Student: This site on a DUF1127 domain-containing protein mixes aromatic and aliphatic side chains with arginines and a loop offering backbone hydrogen bonds. How does a 72-residue minibinder cover the greasy parts while satisfying the polar ones?

The target is: MLAFRNHHQSAPHQPINAWMESYSRRQNFRRMARSLLAERDEILSDLGYNRYDLLDALHLPLHSDAMQYIEARRSKRKQQNRTD

The starting binder is: MRTEKEREAVRDIEGYLEKARSPGITLAEARLLYNLLLEYFEENPGRFPEEEREARAVLEAVIARLEREEAQ

Modelled complex:
Amino acid sequence: MLAFRNHHQSAPHQPINAWMESYSRRQNFRRMARSLLAERDEILSDLGYNRYDLLDALHLPLHSDAMQYIEARRSKRKQQNRTD
Amino acid sequence: MRTEKEREAVRDIEGYLEKARSPGITLAEARLLYNLLLEYFEENPGRFPEEEREARAVLEAVIARLEREEAQ
């Protein structure tokens, strides 16, 4: 039935919801990154961030989770900076 | 010439431009898409010049059309 093919089951709710979530995630990251990039390097280092890592995260493809990327880099730097 | 990450970025940009052309897009959505893409191009200066030109052409035309429709 031609109307059944136009039943709207396959398209409208997934693509729209998916890109709005991606948009929100990226804009949340951008807000955080701008705040951190405004801090002195001493403060960034104490928190485990690197200015170039933040910039690299902003270069990632838009679908990529930039927050996951930067938190992985932060965790690695904090582990490497740990002293016994 | 392009890396795998750059090719992924191009596919994302192209996907968003497809959404911008969709007949059901709203003015609010078109403005959000344009802002998302413009900020990405600012963060990646010179890396996606053809994509930036296309995105500006597409989104400016879509937004102008939708603004005229709202004024009527």
């Amino acid at each position: 039935m031609l109307a059944f093919r136009n039943h709207h089951q396959s398209a409208p709710h997934q693509p729209i919801n998916a890109w709005m979530e991606s948009y929100s995630r990226r804009q949340n990251f951008r807000r955080m990154a701008r705040s951190l990039l405004a801090e002195r390097d001493e403060i960034l280092s104490d928190l485990g961030y690197n200015r170039y890592d933040l910039l690299d995260a902003l270069h990632l493809p838009l679908h990529s989770d930039a927050m996951q990327y930067i938190e992985a880099r932060r965790s690695k730097r904090k582990q490497q900076n740990r002293t016994d | 010439m392009r890396t795998e990450k750059e090719r992924e970025a191009v596919r994302d940009i192209e996907g968003y431009l497809e959404k911008a052309r969709s007949p059901g897009i709203t003015l609010a959505e078109a403005r959000l898409l344009y802002n998302l893409l413009l900020e990405y191009f600012e963060e990646n200066p010179g890396r996606f010049p053809e994509e930036e030109r296309e995105a500006r052409a597409v989104l400016e035309a879509v937004i102008a059309r939708l603004e005229r429709e709202e004024a009527q």

Tutor: We can compare mutations of the binder, each made on the best design so far. All structures and binding effects here are predicted by computation, and none is measured.

Student: Take p.Leu37Ile, in helix 2. The leucine only grazes target Leu62.

Tutor: The design scores far below the start, with no reliable placement on the target. So marginal a contact explains little, although isoleucine branches near the backbone and may disturb the binder's own helix packing.

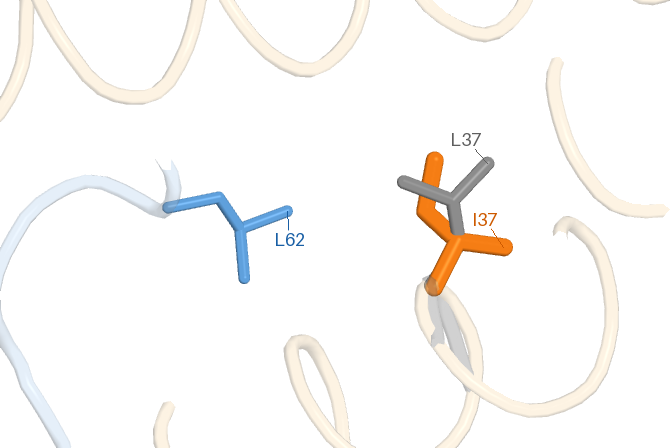
Binder p.Leu37Ile beside target Leu62, with the old side chain gray, the new one orange and the target blue. Dashes in these pictures mark polar contacts in a single prediction; the description keeps to bonds found in a majority of the models.

Student: What about p.Lys19Arg with p.Glu39Asn? Lys19 in helix 1 rests on target Trp19, while Glu39 in helix 2 hydrogen-bonds to target Gln27 and forms a salt bridge with target Arg30.

Tutor: The pair ranks far lower than the start, and its binding geometry is uncertain. Neutral asparagine cannot form that salt bridge, a plausible cost, but the two mutations are not separated.

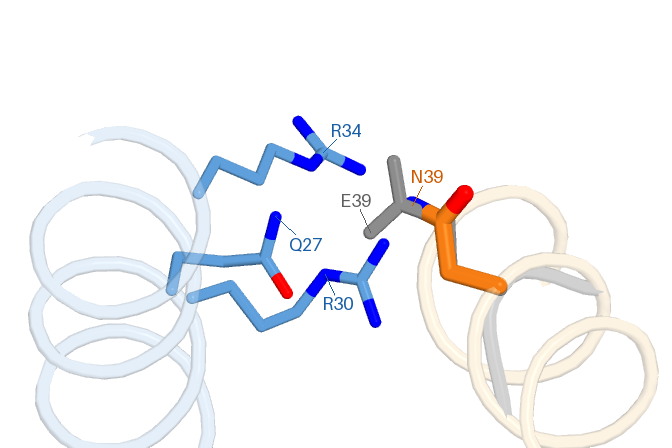
Binder p.Glu39Asn with target Gln27, Arg30 and Arg34.

Student: Binder Asn44, in the loop after helix 2, lies against target His59. How does p.Asn44His fare?

Tutor: It scores far below the start. No dependable complex emerges; perhaps the ring is too bulky for the space beside the target histidine.

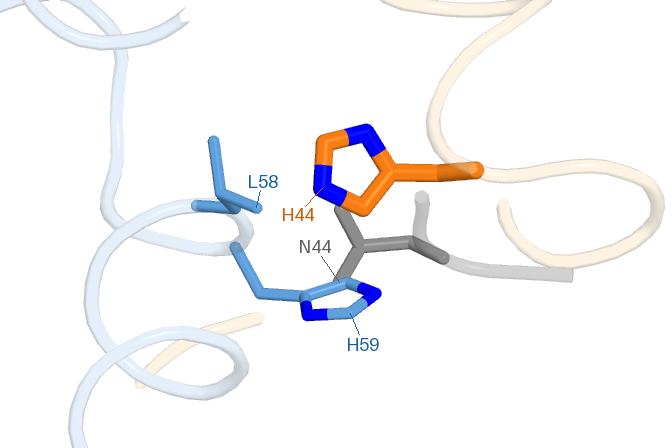
Binder p.Asn44His with target Leu58 and His59.

Student: And p.Leu36Ile? This helix 2 leucine nestles against target Tyr23, Arg26 and Leu62.

Tutor: That ranks lower than the start, with no trustworthy contacts to read. Both side chains are hydrophobic and equal in size, so shape or helix preference probably matters.

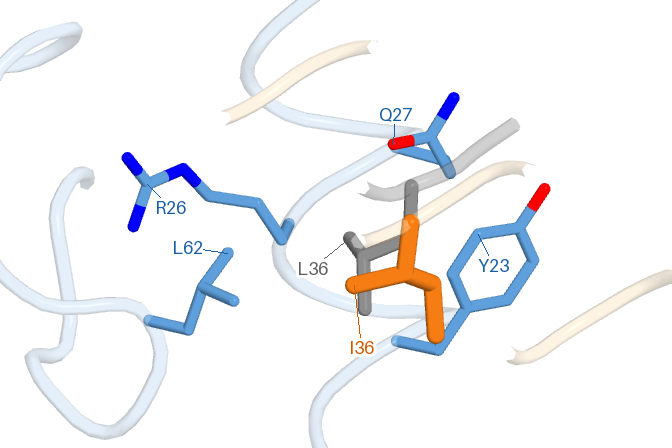
Binder p.Leu36Ile among target Tyr23, Arg26, Gln27 and Leu62.

Student: A turn earlier, binder Leu32 touches target Met20 and Tyr23. What does p.Leu32Trp do?

Tutor: The design scores below the start, and its position on the target is unresolved. Tryptophan offers more hydrophobic surface, but there may be no room for it.

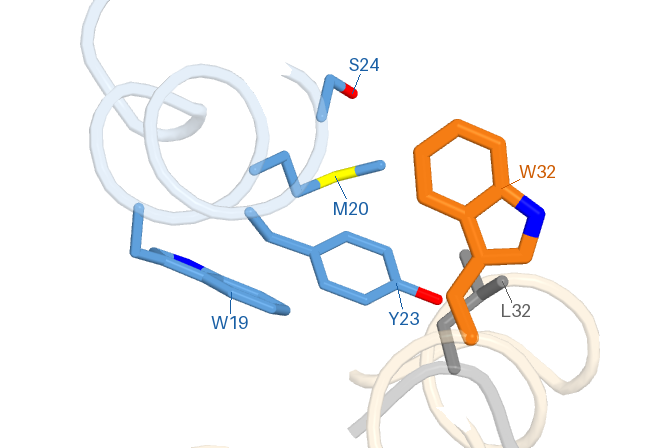
Binder p.Leu32Trp with target Trp19, Met20, Tyr23 and Ser24.

Student: Consider p.Tyr40Asp in helix 2. The tyrosine hydrogen-bonds to the backbone of target His59 and Leu60, and presses against target Leu60 and Leu62.

Tutor: This ranks far lower than the start, without a convincing bound arrangement. Aspartate is probably too short to reach that backbone, and it would put a charge beside leucines where a ring used to sit.

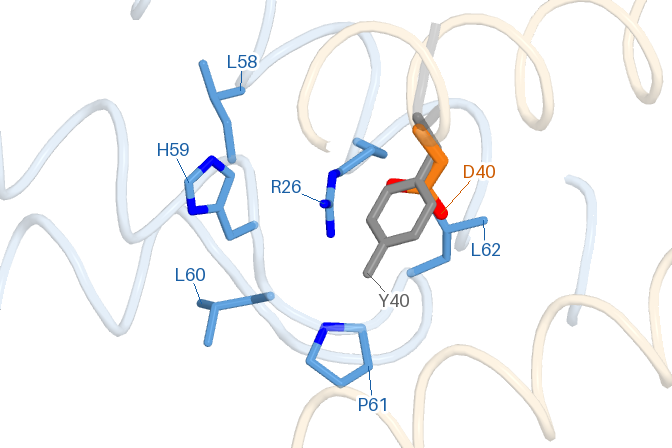
Binder p.Tyr40Asp with target Arg26 and the stretch from Leu58 to Leu62.

Student: What of p.Ile13Leu in helix 1 plus p.Pro45Val in the loop? Neither original residue keeps a steady contact with the target.

Tutor: Together they score far below the start, and the docking is uncertain. Interface contacts don't explain this. Either mutation might alter the binder's own shape.

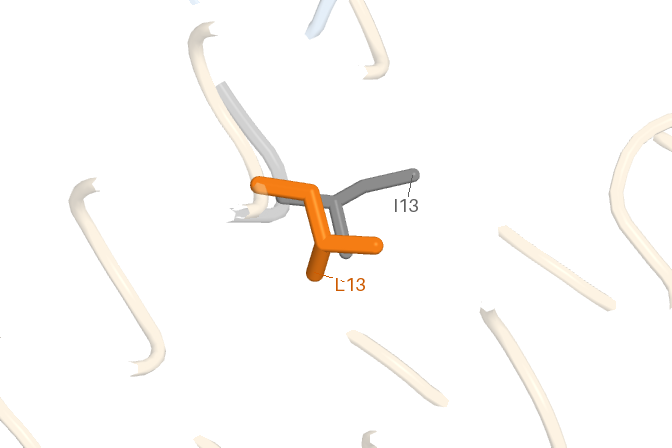
Binder p.Ile13Leu, with no target residue near enough to draw.

Student: Suppose we combine p.Glu39Asp and p.Tyr40Phe. The glutamate engages target Gln27 and Arg30, and the tyrosine meets the target loop's backbone and leucines.

Tutor: The combination ranks far lower than the start and yields no reliable complex. Phenylalanine lacks the hydroxyl for those backbone hydrogen bonds, while aspartate keeps its charge with less reach. The missing hydroxyl is a reasonable suspect, though this design doesn't isolate it.

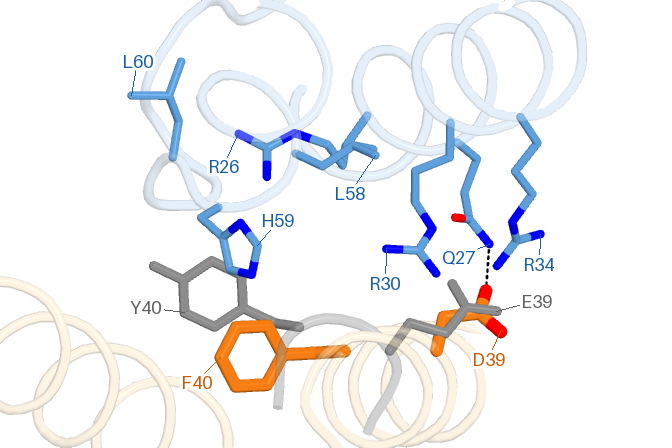
Binder p.Tyr40Phe and p.Glu39Asp with target residues including Gln27, Arg30, His59 and Leu60.

Student: In helix 1, binder Ala9 sits against target Pro61. How about p.Ala9Thr?

Tutor: It scores below the start, with its placement in doubt. Threonine's branched side chain may crowd the proline or suit the helix poorly.

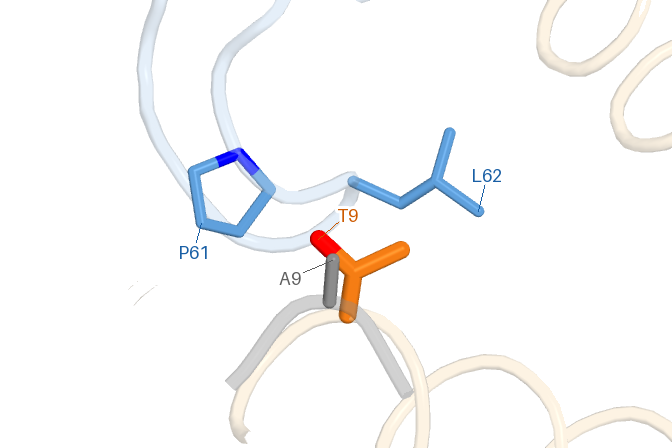
Binder p.Ala9Thr beside target Pro61 and Leu62.

Student: Then p.Asp12Thr with p.Leu32Met? Asp12 in helix 1 hydrogen-bonds to the backbone of target Leu62 and His63, and to that histidine's side chain. Leu32 contacts target Met20 and Tyr23.

Tutor: This design ranks far lower, so the start remains the best design so far. No clear binding mode is predicted. Threonine probably cannot reproduce the carboxylate's hydrogen bonds, but methionine may contribute to the drop too.

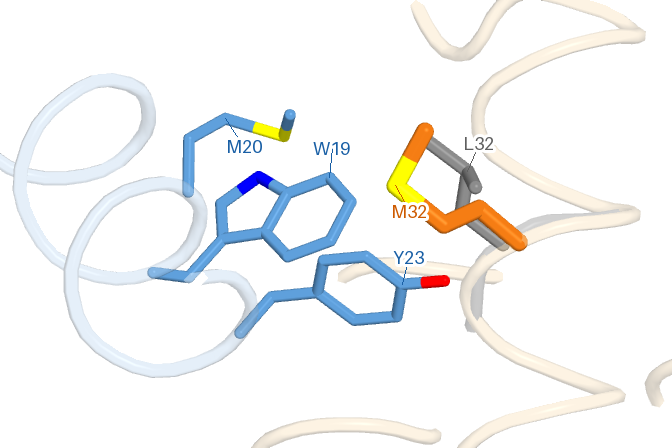
Binder p.Leu32Met with target Trp19, Met20 and Tyr23.

Student: Back at the binder alanine that touches target Pro61, what happens with p.Ala9Ser?

Tutor: It scores above the start and becomes the best design so far. Serine only brushes target His59, Leu60 and Pro61, so contacts don't readily explain the gain. A small, unbranched polar group may suit the edge of this loop, where threonine's extra methyl would be awkward.

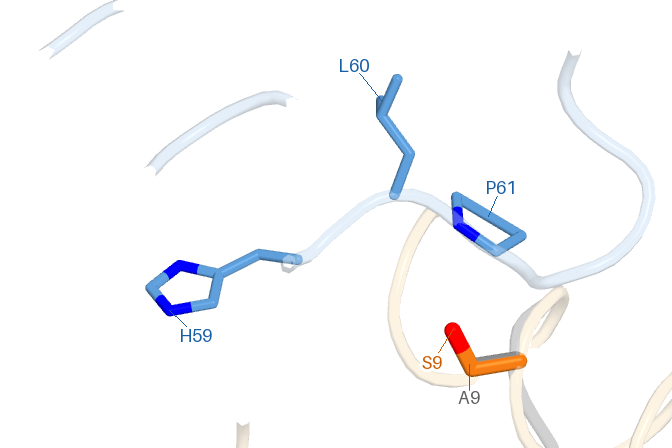
Binder p.Ala9Ser beside target His59, Leu60 and Pro61.

Student: With Ser9 carried forward, take p.Glu43Asp at the end of helix 2. Here the glutamate touches target Arg30 and Leu58, salt-bridges that arginine, and hydrogen-bonds through its backbone to target His59.

Tutor: The design ranks far higher than the best design so far and replaces it. Asp43 keeps those contacts and adds a salt bridge to target Arg34, while binder Glu42 gains one to target Arg30. The shorter side chain seems to position its charge to serve both arginines.

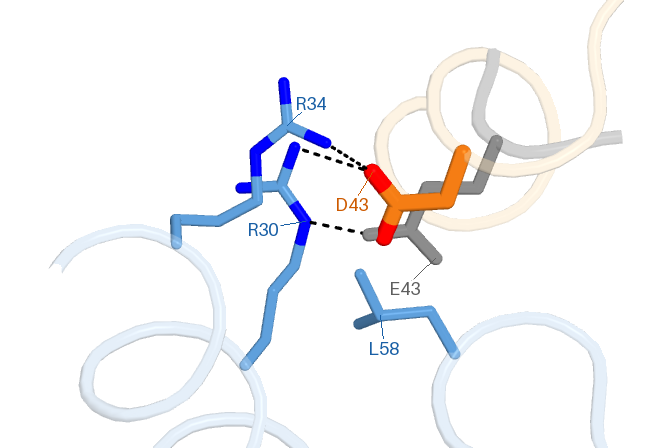
Binder p.Glu43Asp with target Arg30, Arg34 and Leu58.

Student: On that background, what about p.Glu8Pro and p.Glu29Asp? Glu8 in helix 1 leans on target Pro61 and His63, and Glu29 in helix 2 on target Ile16.

Tutor: They score far below the best design so far, leaving no credible placement. Proline lacks the backbone hydrogen that a helix uses and may distort helix 1, although shortening residue 29 could also matter.

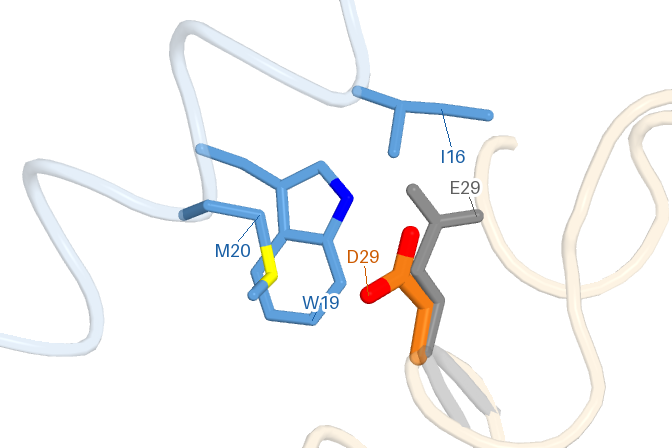
Binder p.Glu29Asp with target Ile16, Trp19 and Met20.

Student: And p.Glu39Asp with p.Phe48Tyr? Glu39 at this stage touches and salt-bridges target Arg30, while Phe48, in the binder's loop, has no lasting target contact.

Tutor: This ranks higher, and both mutations join the best design so far. Asp39 keeps the salt bridge and hydrogen-bonds to target Gln27, which binder Leu36 now touches too. Tyr48 still makes no steady contact. The shorter acid may fit better, but an indirect effect of the tyrosine is possible. The result also strengthens the suspicion against p.Tyr40Phe in the earlier pairing, though the backgrounds differ.

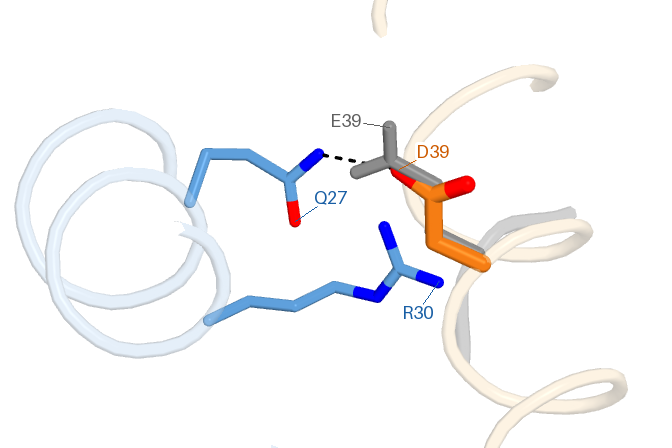
Binder p.Glu39Asp with target Gln27 and Arg30.

Student: What follows from p.Lys19Ile plus p.Leu32Ala? The lysine lies on target Trp19, and the leucine on target Met20 and Tyr23.

Tutor: The design scores about level with the best design so far, and neither mutation is kept. Ile19 still meets the tryptophan, while Ala32 retains the tyrosine but loses the methionine. Nonpolar contact may be enough at both positions, unless opposing effects cancel.

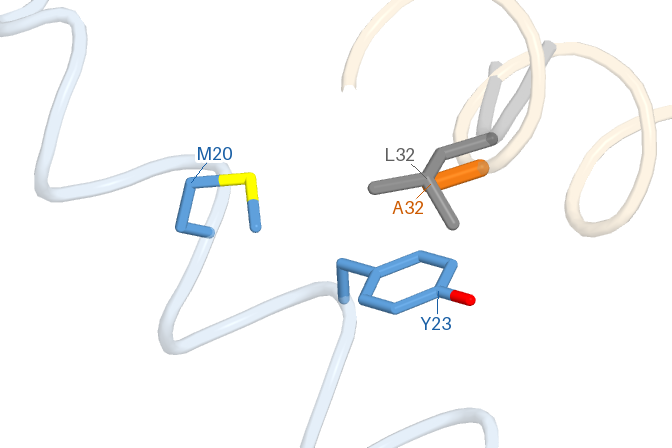
Binder p.Leu32Ala with target Met20 and Tyr23.

Student: How does p.Asn44Asp compare? The asparagine now hydrogen-bonds to the backbone of target Leu58 as well as touching target His59.

Tutor: Its rank is essentially unchanged, so Asn44 stays. Aspartate still touches the histidine but loses the backbone bond, presumably because it lacks the amide donor. Binder Arg47 also loses its hydrogen bond and packing with target His59, while binder Asp12 gains contact with target Leu62. These shifts may offset each other or simply matter little.

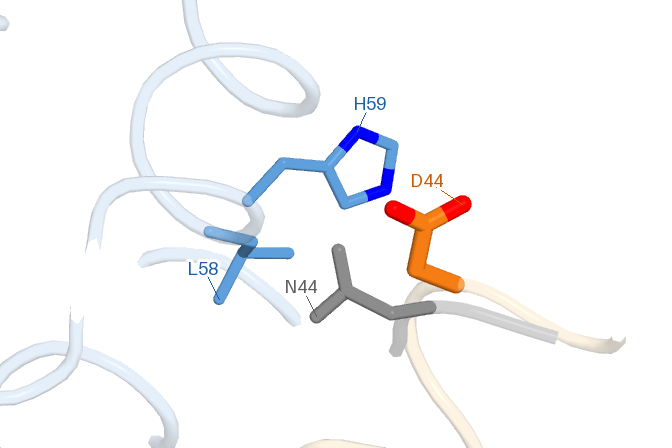
Binder p.Asn44Asp with target Leu58 and His59.

Student: What about p.Lys5Leu with p.Glu42Arg? Lys5 in helix 1 touches target Pro61, and Glu42 in helix 2 salt-bridges target Arg30.

Tutor: The pair roughly ties with the best design so far and is not carried forward. Leu5 keeps the proline contact, while Arg42 puts a positive charge near target Arg30. The contacts don't explain why that costs so little. The salt bridge may be dispensable, or the leucine may compensate.

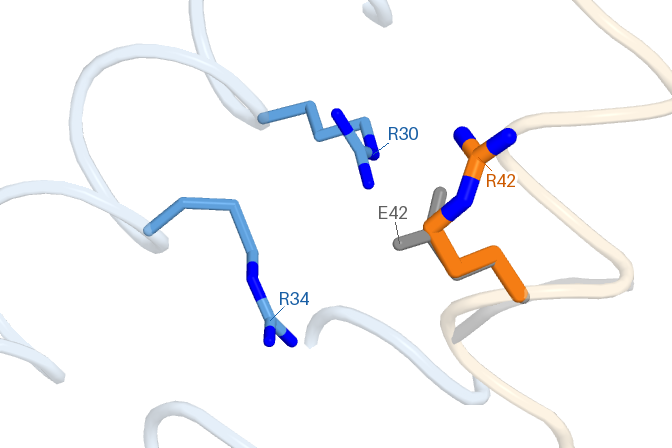
Binder p.Glu42Arg with target Arg30 and Arg34.

Student: Which design is best overall?

Tutor: The one carrying p.Ala9Ser, p.Glu39Asp, p.Glu43Asp and p.Phe48Tyr. It ranks far higher than the start, and its interface is predicted with confidence.

Its sequence is: MRTEKERESVRDIEGYLEKARSPGITLAEARLLYNLLLDYFEDNPGRYPEEEREARAVLEAVIARLEREEAQ

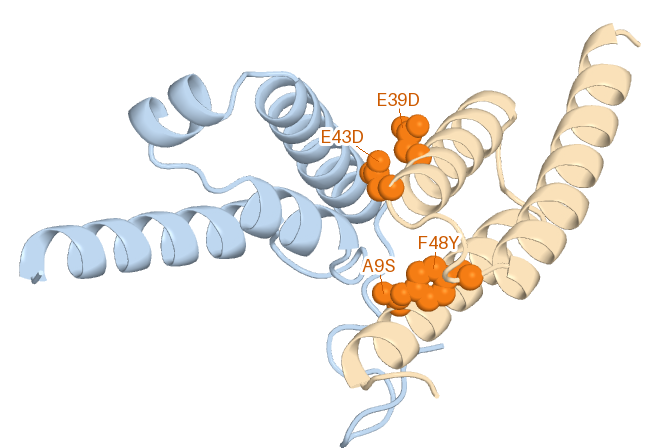
The whole final complex, with the target pale blue, the binder pale orange and side chains that differ from the start as orange spheres.

Student: So what does this target want from a binder?

Tutor: The predictions favor short acidic side chains facing target Arg30 and Arg34. Binder Asp43 has the clearest support, while Asp39, which also reaches target Gln27, shares its credit with Tyr48. They also favor keeping binder Asp12 and Tyr40 as hydrogen-bond partners for the target loop from His59 to His63, although only Tyr40 is changed on its own. Beside target Pro61, binder position 9 does best small and unbranched, with serine ahead of alanine.

For the hydrophobic surface, the modelled interface uses binder Leu36 against target Tyr23 and Leu62, and binder Tyr16 and Leu33, both untested, against target Trp19. Binder positions 5, 19, 32 and 42 tolerate certain paired changes, and position 44 accepts aspartate.

The predictions argue against bulky rings at binder positions 32 and 44, branching near the backbone at 9, 36 and 37, and probably proline within helix 1. Even residues with little or no target contact deserve care, since they may hold the binding face in shape.